Reshaping a minibinder interface against AbiEi

The starting design is a 79-residue helical minibinder that sets its first two helices against the C-terminal end of its target, the bacterial abortive infection protein AbiEi.

Target sequence: MVNKPKTLQFPFPERKFIRTSKMIEQGYSYYMIHRFVKDGIIARINGNTFENLQYTMDENEFLYVDGYVEQGVVCLMSAAVYHGMSTFRPSQIDVAIPSKSKVSILPDWPSIGIFYFSDSRYQLGIERIPFEGGSCAIYDKEKSVCDLLTYRNKYGHEDCLAVLKNYLREEDRDINKLIRYAQQLRLYGILSKYLEVLL

Starting binder: GKRYRELKEYQEKLAIITDNIQIPLHRKLLRRNMRKIGRLFGIPQSEINEILRAMEQGDPDLKKKVDELVNKYLEKLEQ

Modelled complex:
Amino acid sequence: MVNKPKTLQFPFPERKFIRTSKMIEQGYSYYMIHRFVKDGIIARINGNTFENLQYTMDENEFLYVDGYVEQGVVCLMSAAVYHGMSTFRPSQIDVAIPSKSKVSILPDWPSIGIFYFSDSRYQLGIERIPFEGGSCAIYDKEKSVCDLLTYRNKYGHEDCLAVLKNYLREEDRDINKLIRYAQQLRLYGILSKYLEVLL
Amino acid sequence: GKRYRELKEYQEKLAIITDNIQIPLHRKLLRRNMRKIGRLFGIPQSEINEILRAMEQGDPDLKKKVDELVNKYLEKLEQ
Repeated sequence: MVNKPKTLQFPFPERKFIRTSKMIEQGYSYYMIHRFVKDGIIARINGNTFENLQYTMDENEFLYVDGYVEQGVVCLMSAAVYHGMSTFRPSQIDVAIPSKSKVSILPDWPSIGIFYFSDSRYQLGIERIPFEGGSCAIYDKEKSVCDLLTYRNKYGHEDCLAVLKNYLREEDRDINKLIRYAQQLRLYGILSKYLEVLL
Repeated sequence: GKRYRELKEYQEKLAIITDNIQIPLHRKLLRRNMRKIGRLFGIPQSEINEILRAMEQGDPDLKKKVDELVNKYLEKLEQ
């Protein structure tokens, strides 16, 4: 049930980015949203999303990814670093979108690199991670390992192998899930060669 | 000591291998690693064969049996 607001007070002071649909769901009209913009409370960043100009908490690059790239999923080395499987310091945040999607205007910060994934690759292994001020979609550990096998020429075989080694040392590793993902992505041949060398 | 760390490293590999022993590669690796640690750490062939037999028979407790065997010899190395 949608509750109509009784005052023209912005309802999401705790969030960095807000979707138009979320405000409509909470009972705010397009007129009320335009008033928030005119009053300098929020600013439109693209067709679907507004930045909360009153949000003053820490700069979190993942909130910017989620805000600017609605279908974006943090992937590859960036996801591996998030999961603690690499100490690599990338110059950009790697973000996957569906191959048929258009890229929105990206922010000046953080630097975002867009990767187009086929539907089957894009959909596999997405987790939505909560942060102070919002959330962001990030690929899980097993998917991150698999995608890096595909992109090993880009990041270097040694760095991608190191991620796999770190994953295998984790107590909560799920080998069945890793193999299942590798089979779905037609990567089992490469994965098994690395496993035979590492094990 | 150095030998303790070496056997511990094999234990870590064996844990991964036994996470899914139905995969032919992992069955090959179990045989290879069990035979190798048997030679390197003086584990009697009968104890190694018990593990390999458990694998061939589809024993649901294979991982536990491998861990117990390796823990036995890790304890001997600490003495």

On binder helix 1, Lys13, Ile16 and Ile17 rest against target Leu199, with Ile16 also reaching Leu168, Arg173 and Ile175. Asp19 forms a salt bridge with target Arg173, Asn20 hydrogen-bonds to target Asn176, and Ile23 in the following loop touches target Ile179. On helix 2, Leu25 lies against target Ser192 and Glu196, Lys28 pairs with Glu196, and Leu29 meets Leu199. Binder Arg32 and Asn33 hydrogen-bond to the target backbone at Glu196 and Leu199, respectively. Throughout, residues numbered above 79 belong to the target.

Every structure and outcome here comes from computation, not from measurement.

1. The opening round puts arginine in place of Lys13, phenylalanine in place of His26 and phenylalanine in place of Leu30. The result is predicted to bind far more tightly, and all three edits carry forward. His26, on helix 2, only grazes target Ile175 and Leu195, whereas Phe26 settles against both and against Leu199. Arg13 keeps the contact with Leu199, and position 30 stays off the target. Asn20 gains Ile175 and Leu25 gains Leu195, while Ile16 and Asp19 give up some packing. A nonpolar ring covering three aliphatic side chains is the likeliest source of the gain, though the edits are not tested separately.

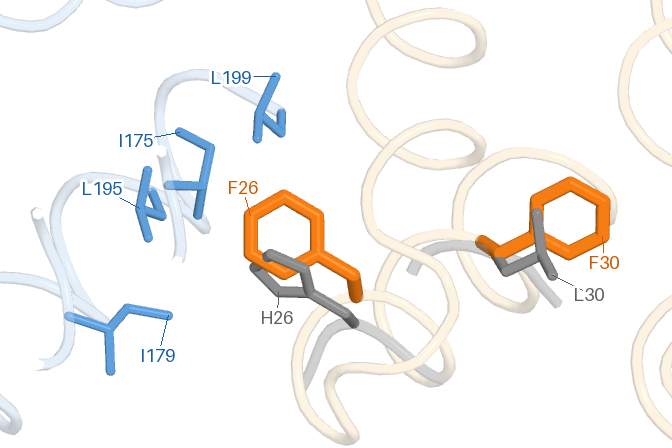
Phenylalanine in place of His26 and of Leu30, with old side chains in gray, new ones in orange and target Ile175, Ile179, Leu195 and Leu199 in blue. Each close-up shows one of several predicted models, with close polar atoms joined by dashes; the text counts only contacts that most of the models share.

2. Tyrosine goes in place of Leu25 and histidine in place of Arg32, both on helix 2. The predicted effect is strongly negative. In the best design so far, Leu25 fits against target Ser192, Leu195 and Glu196, and Arg32 bonds to the Glu196 backbone. The variant cannot be placed reliably on the target, so there are no new contacts to explain the loss.

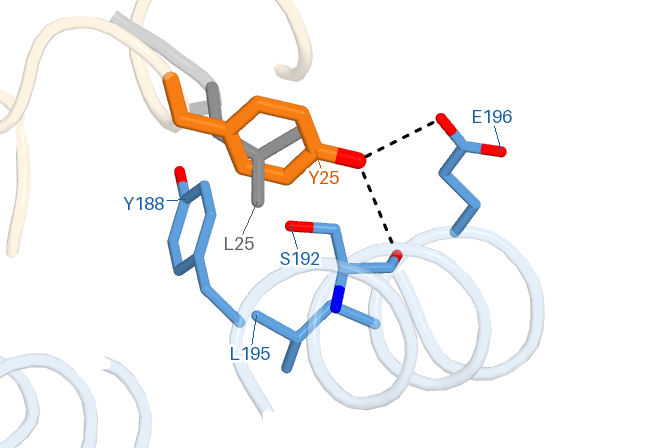
Tyrosine in place of Leu25, beside target Tyr188, Ser192, Leu195 and Glu196.

3. With lysine in place of Asp19 and glutamate in place of Lys28, the binder is predicted to bind more weakly. Both original salt bridges disappear: Lys19 brings a positive charge near target Arg173, and Glu28 no longer engages target Glu196. Each now carries the same charge as its former partner, which plausibly explains the decline. Neither edit stays.

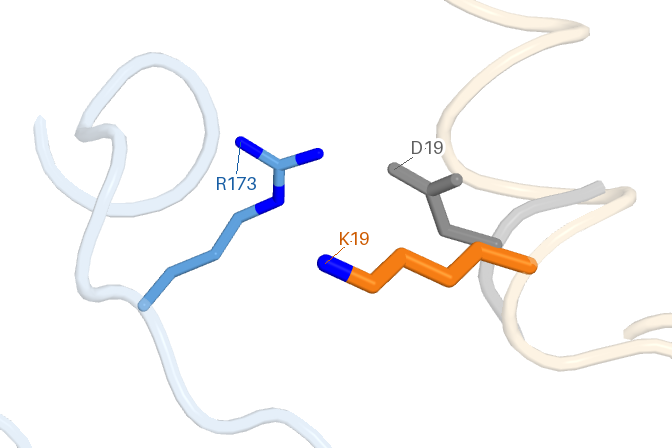
Lysine in place of Asp19, near target Arg173.

4. This round combines valine in place of Ile17, phenylalanine in place of Leu25 and alanine in place of Phe26. Predicted binding is much weaker. Ala26 loses the ring's contacts with target Ile175, Leu195 and Leu199, and the shorter Val17 hardly reaches Leu199. Phe25 touches the same residues as leucine, while Ile23 shifts from target Ile179 to Asn176. Uncovering the hydrophobic patch is the probable cost, and a ring at the neighbouring position does not appear to compensate.

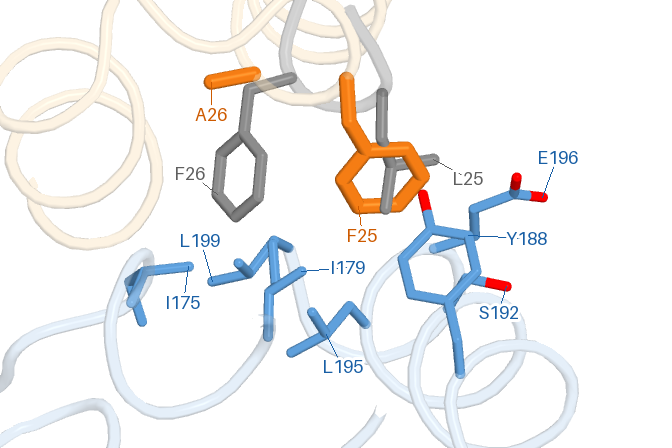
Phenylalanine in place of Leu25 and alanine in place of Phe26, with target residues including Ile175, Ser192, Leu195 and Leu199.

5. Next come glutamate in place of Ile16, valine in place of Ile17 and glutamine in place of Ile23, with a large negative predicted effect. Glu16 gains a salt bridge to target Arg173 and keeps Leu199, but lets go of Leu168. In the loop, Gln23 adds a hydrogen bond to target Asn176 while still touching Ile179. Val17 again only brushes Leu199. Polar groups must shed water to enter an interface, so the new bonds may not repay the lost nonpolar packing.

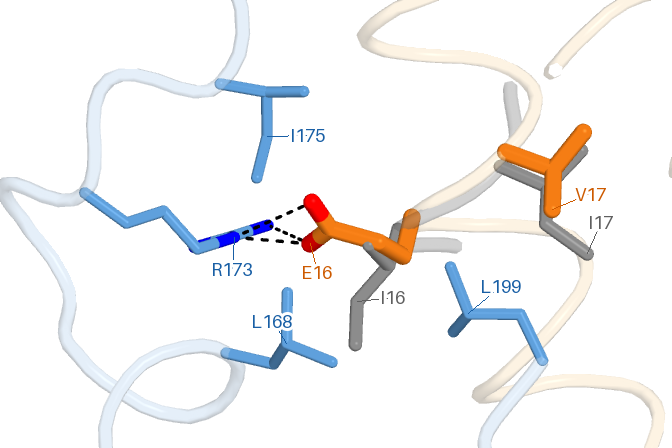
Glutamate in place of Ile16 and valine in place of Ile17, with target Leu168, Arg173, Ile175 and Leu199.

6. Helix 2 receives isoleucine in place of Leu29 and glutamate in place of Leu40. This version is predicted to bind more tightly and becomes the best design so far. Ile29 touches target Glu196 and Leu199 just as leucine does, and position 40 has no lasting contact either way. Elsewhere, Arg13 gains a hydrogen bond to the Leu199 backbone and Ile16 regains target Arg173. The binder may be seating a little differently, but neither edit can be singled out.

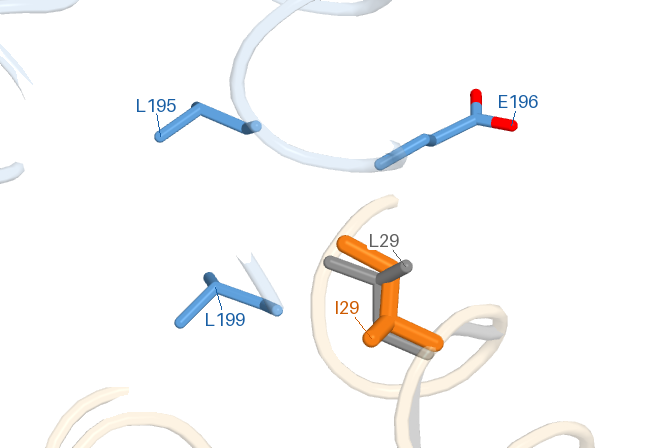
Isoleucine in place of Leu29, beside target Leu195, Glu196 and Leu199.

7. The edits are lysine in place of Arg5, arginine in place of Lys36 and phenylalanine in place of Met55. The predicted effect is positive, so all three are kept. They lie on helices 1, 2 and 3, respectively, and none holds a contact with the target before or after. The contacts do not explain this gain.

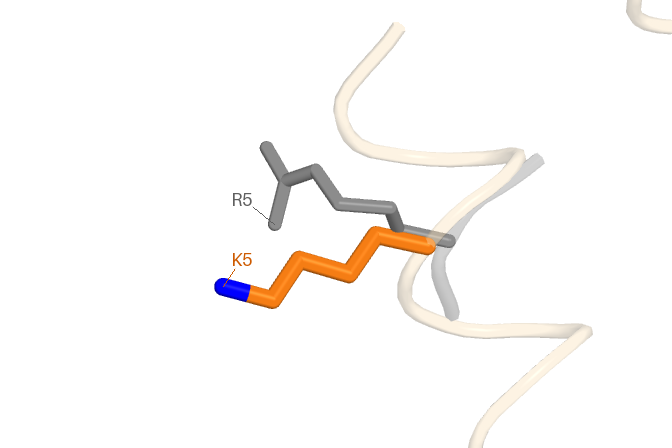
Lysine in place of Arg5, with no target residue near enough to draw.

8. Helix 1 takes glutamine in place of Glu12, asparagine in place of Arg13 and tryptophan in place of Asp19, and the design is predicted to bind more weakly. In the best design so far, Glu12 pairs with target Arg169 and Asp19 with Arg173. Gln12 now only skims Arg169, and Trp19 finds no stable partner. Asn13 still touches Leu199 and bonds to the backbone of both Leu198 and Leu199, so the two missing salt bridges seem the likelier cause.

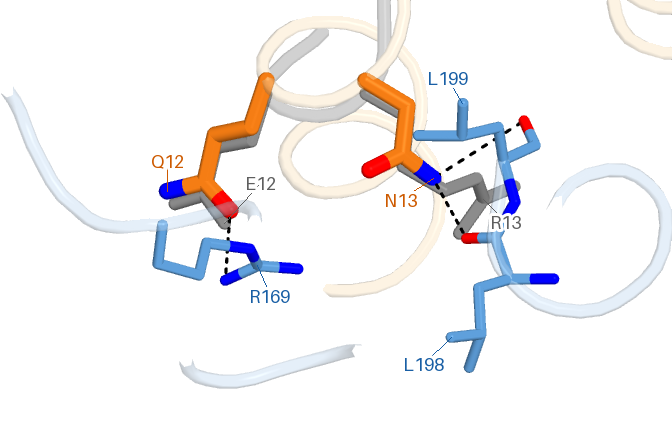
Asparagine in place of Arg13 and glutamine in place of Glu12, with target Arg169, Leu198 and Leu199.

9. Tryptophan in place of Ile29 and glycine in place of Arg32 give much weaker predicted binding. Trp29 adds target Leu195 to that position's contacts, but Gly32 has no side chain to reach the Glu196 backbone. Arg13 also loses its backbone bond, Ile17 comes off Leu199, and Ile23 comes off Ile175. The bulky ring may push its neighbours away from the target, and glycine may loosen helix 2.

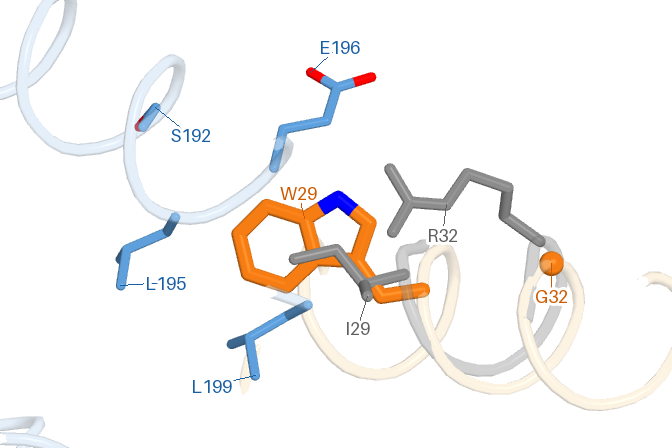
Tryptophan in place of Ile29 and glycine in place of Arg32, with target Ser192, Leu195, Glu196 and Leu199.

10. Here the binder has tyrosine in place of Arg13, leucine in place of Ile16 and asparagine in place of Arg32. It is predicted to bind far more weakly. Tyr13 still lies against target Leu199, but positions 13 and 32 both lose their backbone hydrogen bonds, and the Asp19 salt bridge breaks. Leu16 adds target Ile175, Ile29 adds Leu195, and binder Glu9 pairs with Lys165 and Arg169. These additions apparently matter less than the polar links that are lost.

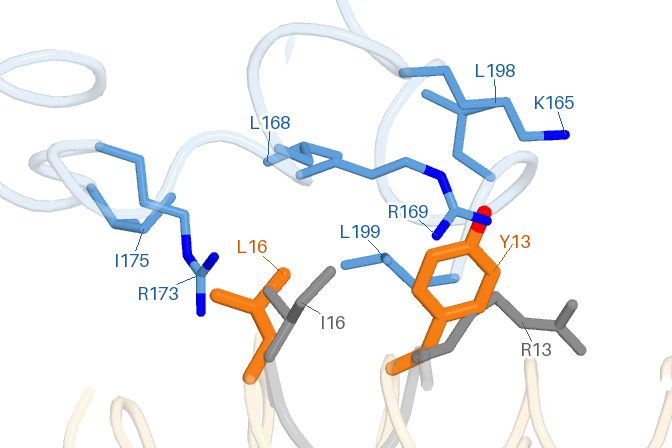
Leucine in place of Ile16 and tyrosine in place of Arg13, with target residues including Leu168, Arg173, Ile175 and Leu199.

11. This round brings methionine in place of Arg13, tyrosine in place of Ile16 and tryptophan in place of Asn33. The predicted effect is negative and large. All three original side chains contact target Leu199, with Arg13 and Asn33 bonding to its backbone. No trustworthy pose emerges for the variant, so crowding by the two new rings is only a guess.

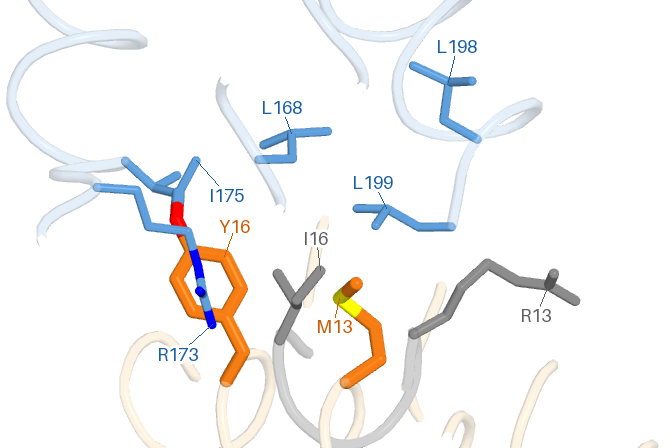
Tyrosine in place of Ile16 and methionine in place of Arg13, with target Leu168, Arg173, Ile175, Leu198 and Leu199.

12. With tyrosine in place of Arg13, arginine in place of Lys28 and methionine in place of Arg32, predicted binding weakens sharply. Arg28 preserves the salt bridge to target Glu196. Tyr13 and Met32, however, make neither backbone hydrogen bond, and Ile16 slips off Leu199. As in round 10, Glu9 picks up target Arg169 and Ile29 picks up Leu195 without a rescue, which again suggests that the two original arginines matter.

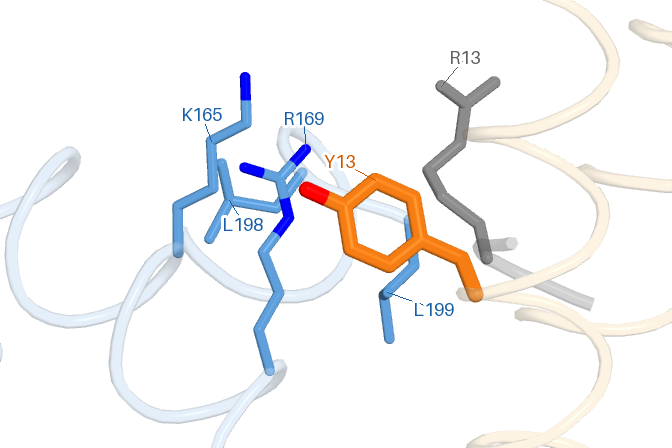
Tyrosine in place of Arg13, with target Lys165, Arg169, Leu198 and Leu199.

13. Glutamine goes in place of Asp19, isoleucine in place of Phe26 and glutamine in place of Arg32. The variant is predicted to bind more weakly. Gln19 holds target Arg173 by a hydrogen bond instead of a salt bridge, Ile26 only grazes Ile175 and Leu199, and Gln32 scarcely reaches Glu196. Arg13 loses its backbone bond, and packing shifts around Ile16, Ile23 and Ile29. Each replacement seems to do only part of the original job.

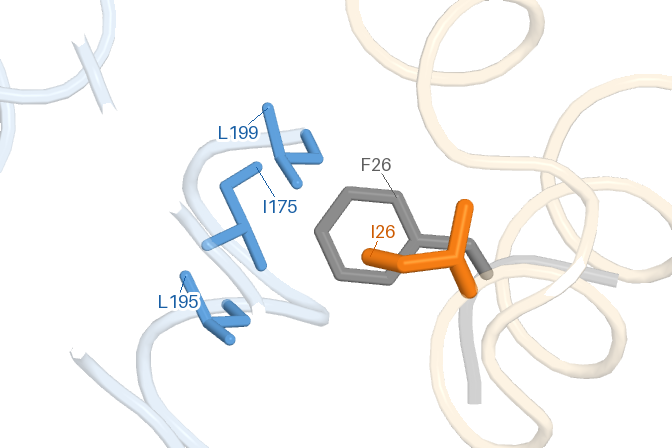
Isoleucine in place of Phe26, beside target Ile175, Leu195 and Leu199.

14. Helix 1 gets proline in place of Glu12, alanine in place of Arg13 and serine in place of Ile17. A strongly negative effect is predicted. The salt bridge to target Arg169 is gone, Ala13 touches Leu199 without bonding to its backbone, and the small, polar Ser17 leaves Leu199 altogether. Target Ile175 gains Ile16 but loses Ile23. The thinner grip on Leu199 probably contributes, and proline may also distort the helix.

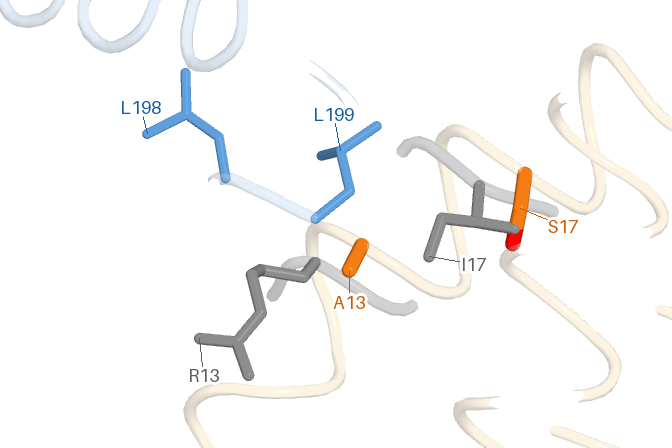
Alanine in place of Arg13 and serine in place of Ile17, with target Leu198 and Leu199.

15. The edits are asparagine in place of Glu12, methionine in place of Ile29 and histidine in place of Arg32. This design is predicted to bind much more weakly. Met29 keeps the contacts with target Glu196 and Leu199, but Asn12 loses Arg169 and His32 loses the Glu196 backbone. The Arg13 hydrogen bond moves from Leu199 to Leu198. With the packing partners unchanged, the lost polar links are the more plausible explanation.

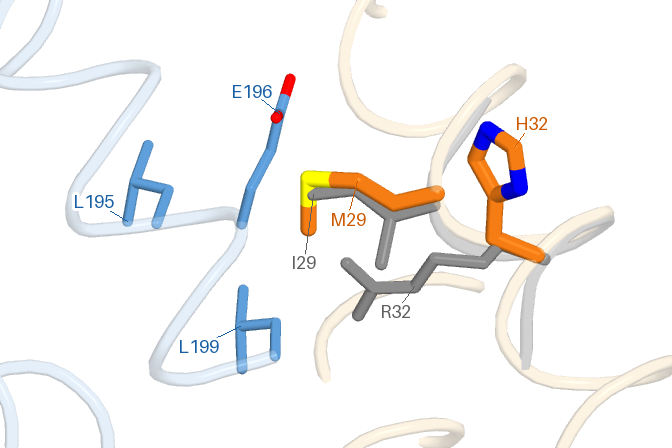
Methionine in place of Ile29 and histidine in place of Arg32, with target Leu195, Glu196 and Leu199.

The best design overall is the one from round 7, which is predicted to bind far more tightly than the start. It carries Arg13, Phe26 and Phe30 from round 1, Ile29 and Glu40 from round 6, and Lys5, Arg36 and Phe55 from round 7.

Final binder: GKRYKELKEYQERLAIITDNIQIPLFRKIFRRNMRRIGREFGIPQSEINEILRAFEQGDPDLKKKVDELVNKYLEKLEQ

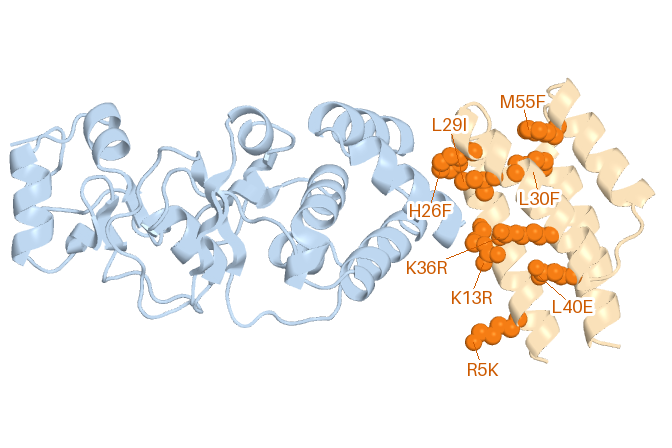
The whole final complex, with the target in pale blue, the binder in pale orange and side chains that differ from the start as orange spheres.

For this target, the predictions favor a hydrophobic centre over Ile175, Leu195 and Leu199. The binder supplies it with phenylalanine at 26, surrounded by isoleucines at 16, 17, 23 and 29 and leucine at 25. Around that centre, they favor complementary charges: acidic residues at 12 and 19 for target Arg169 and Arg173, and a basic residue at 28 for Glu196. They also favor hydrogen-bond donors that reach the target backbone, with Arg13 and Asn33 at Leu199 and Arg32 at Glu196. Every variant that replaces Arg32 is predicted to bind more weakly, although edits always come in groups, so the role of any one position remains an inference.

The predictions argue against reversing or neutralising those charges, shrinking 17 or 26, making the hydrophobic positions polar, adding large rings at 25, 29 or 33, and putting proline or glycine within the contacting helices. Extra contacts elsewhere should not be expected to make up for losing the central packing or the backbone hydrogen bonds.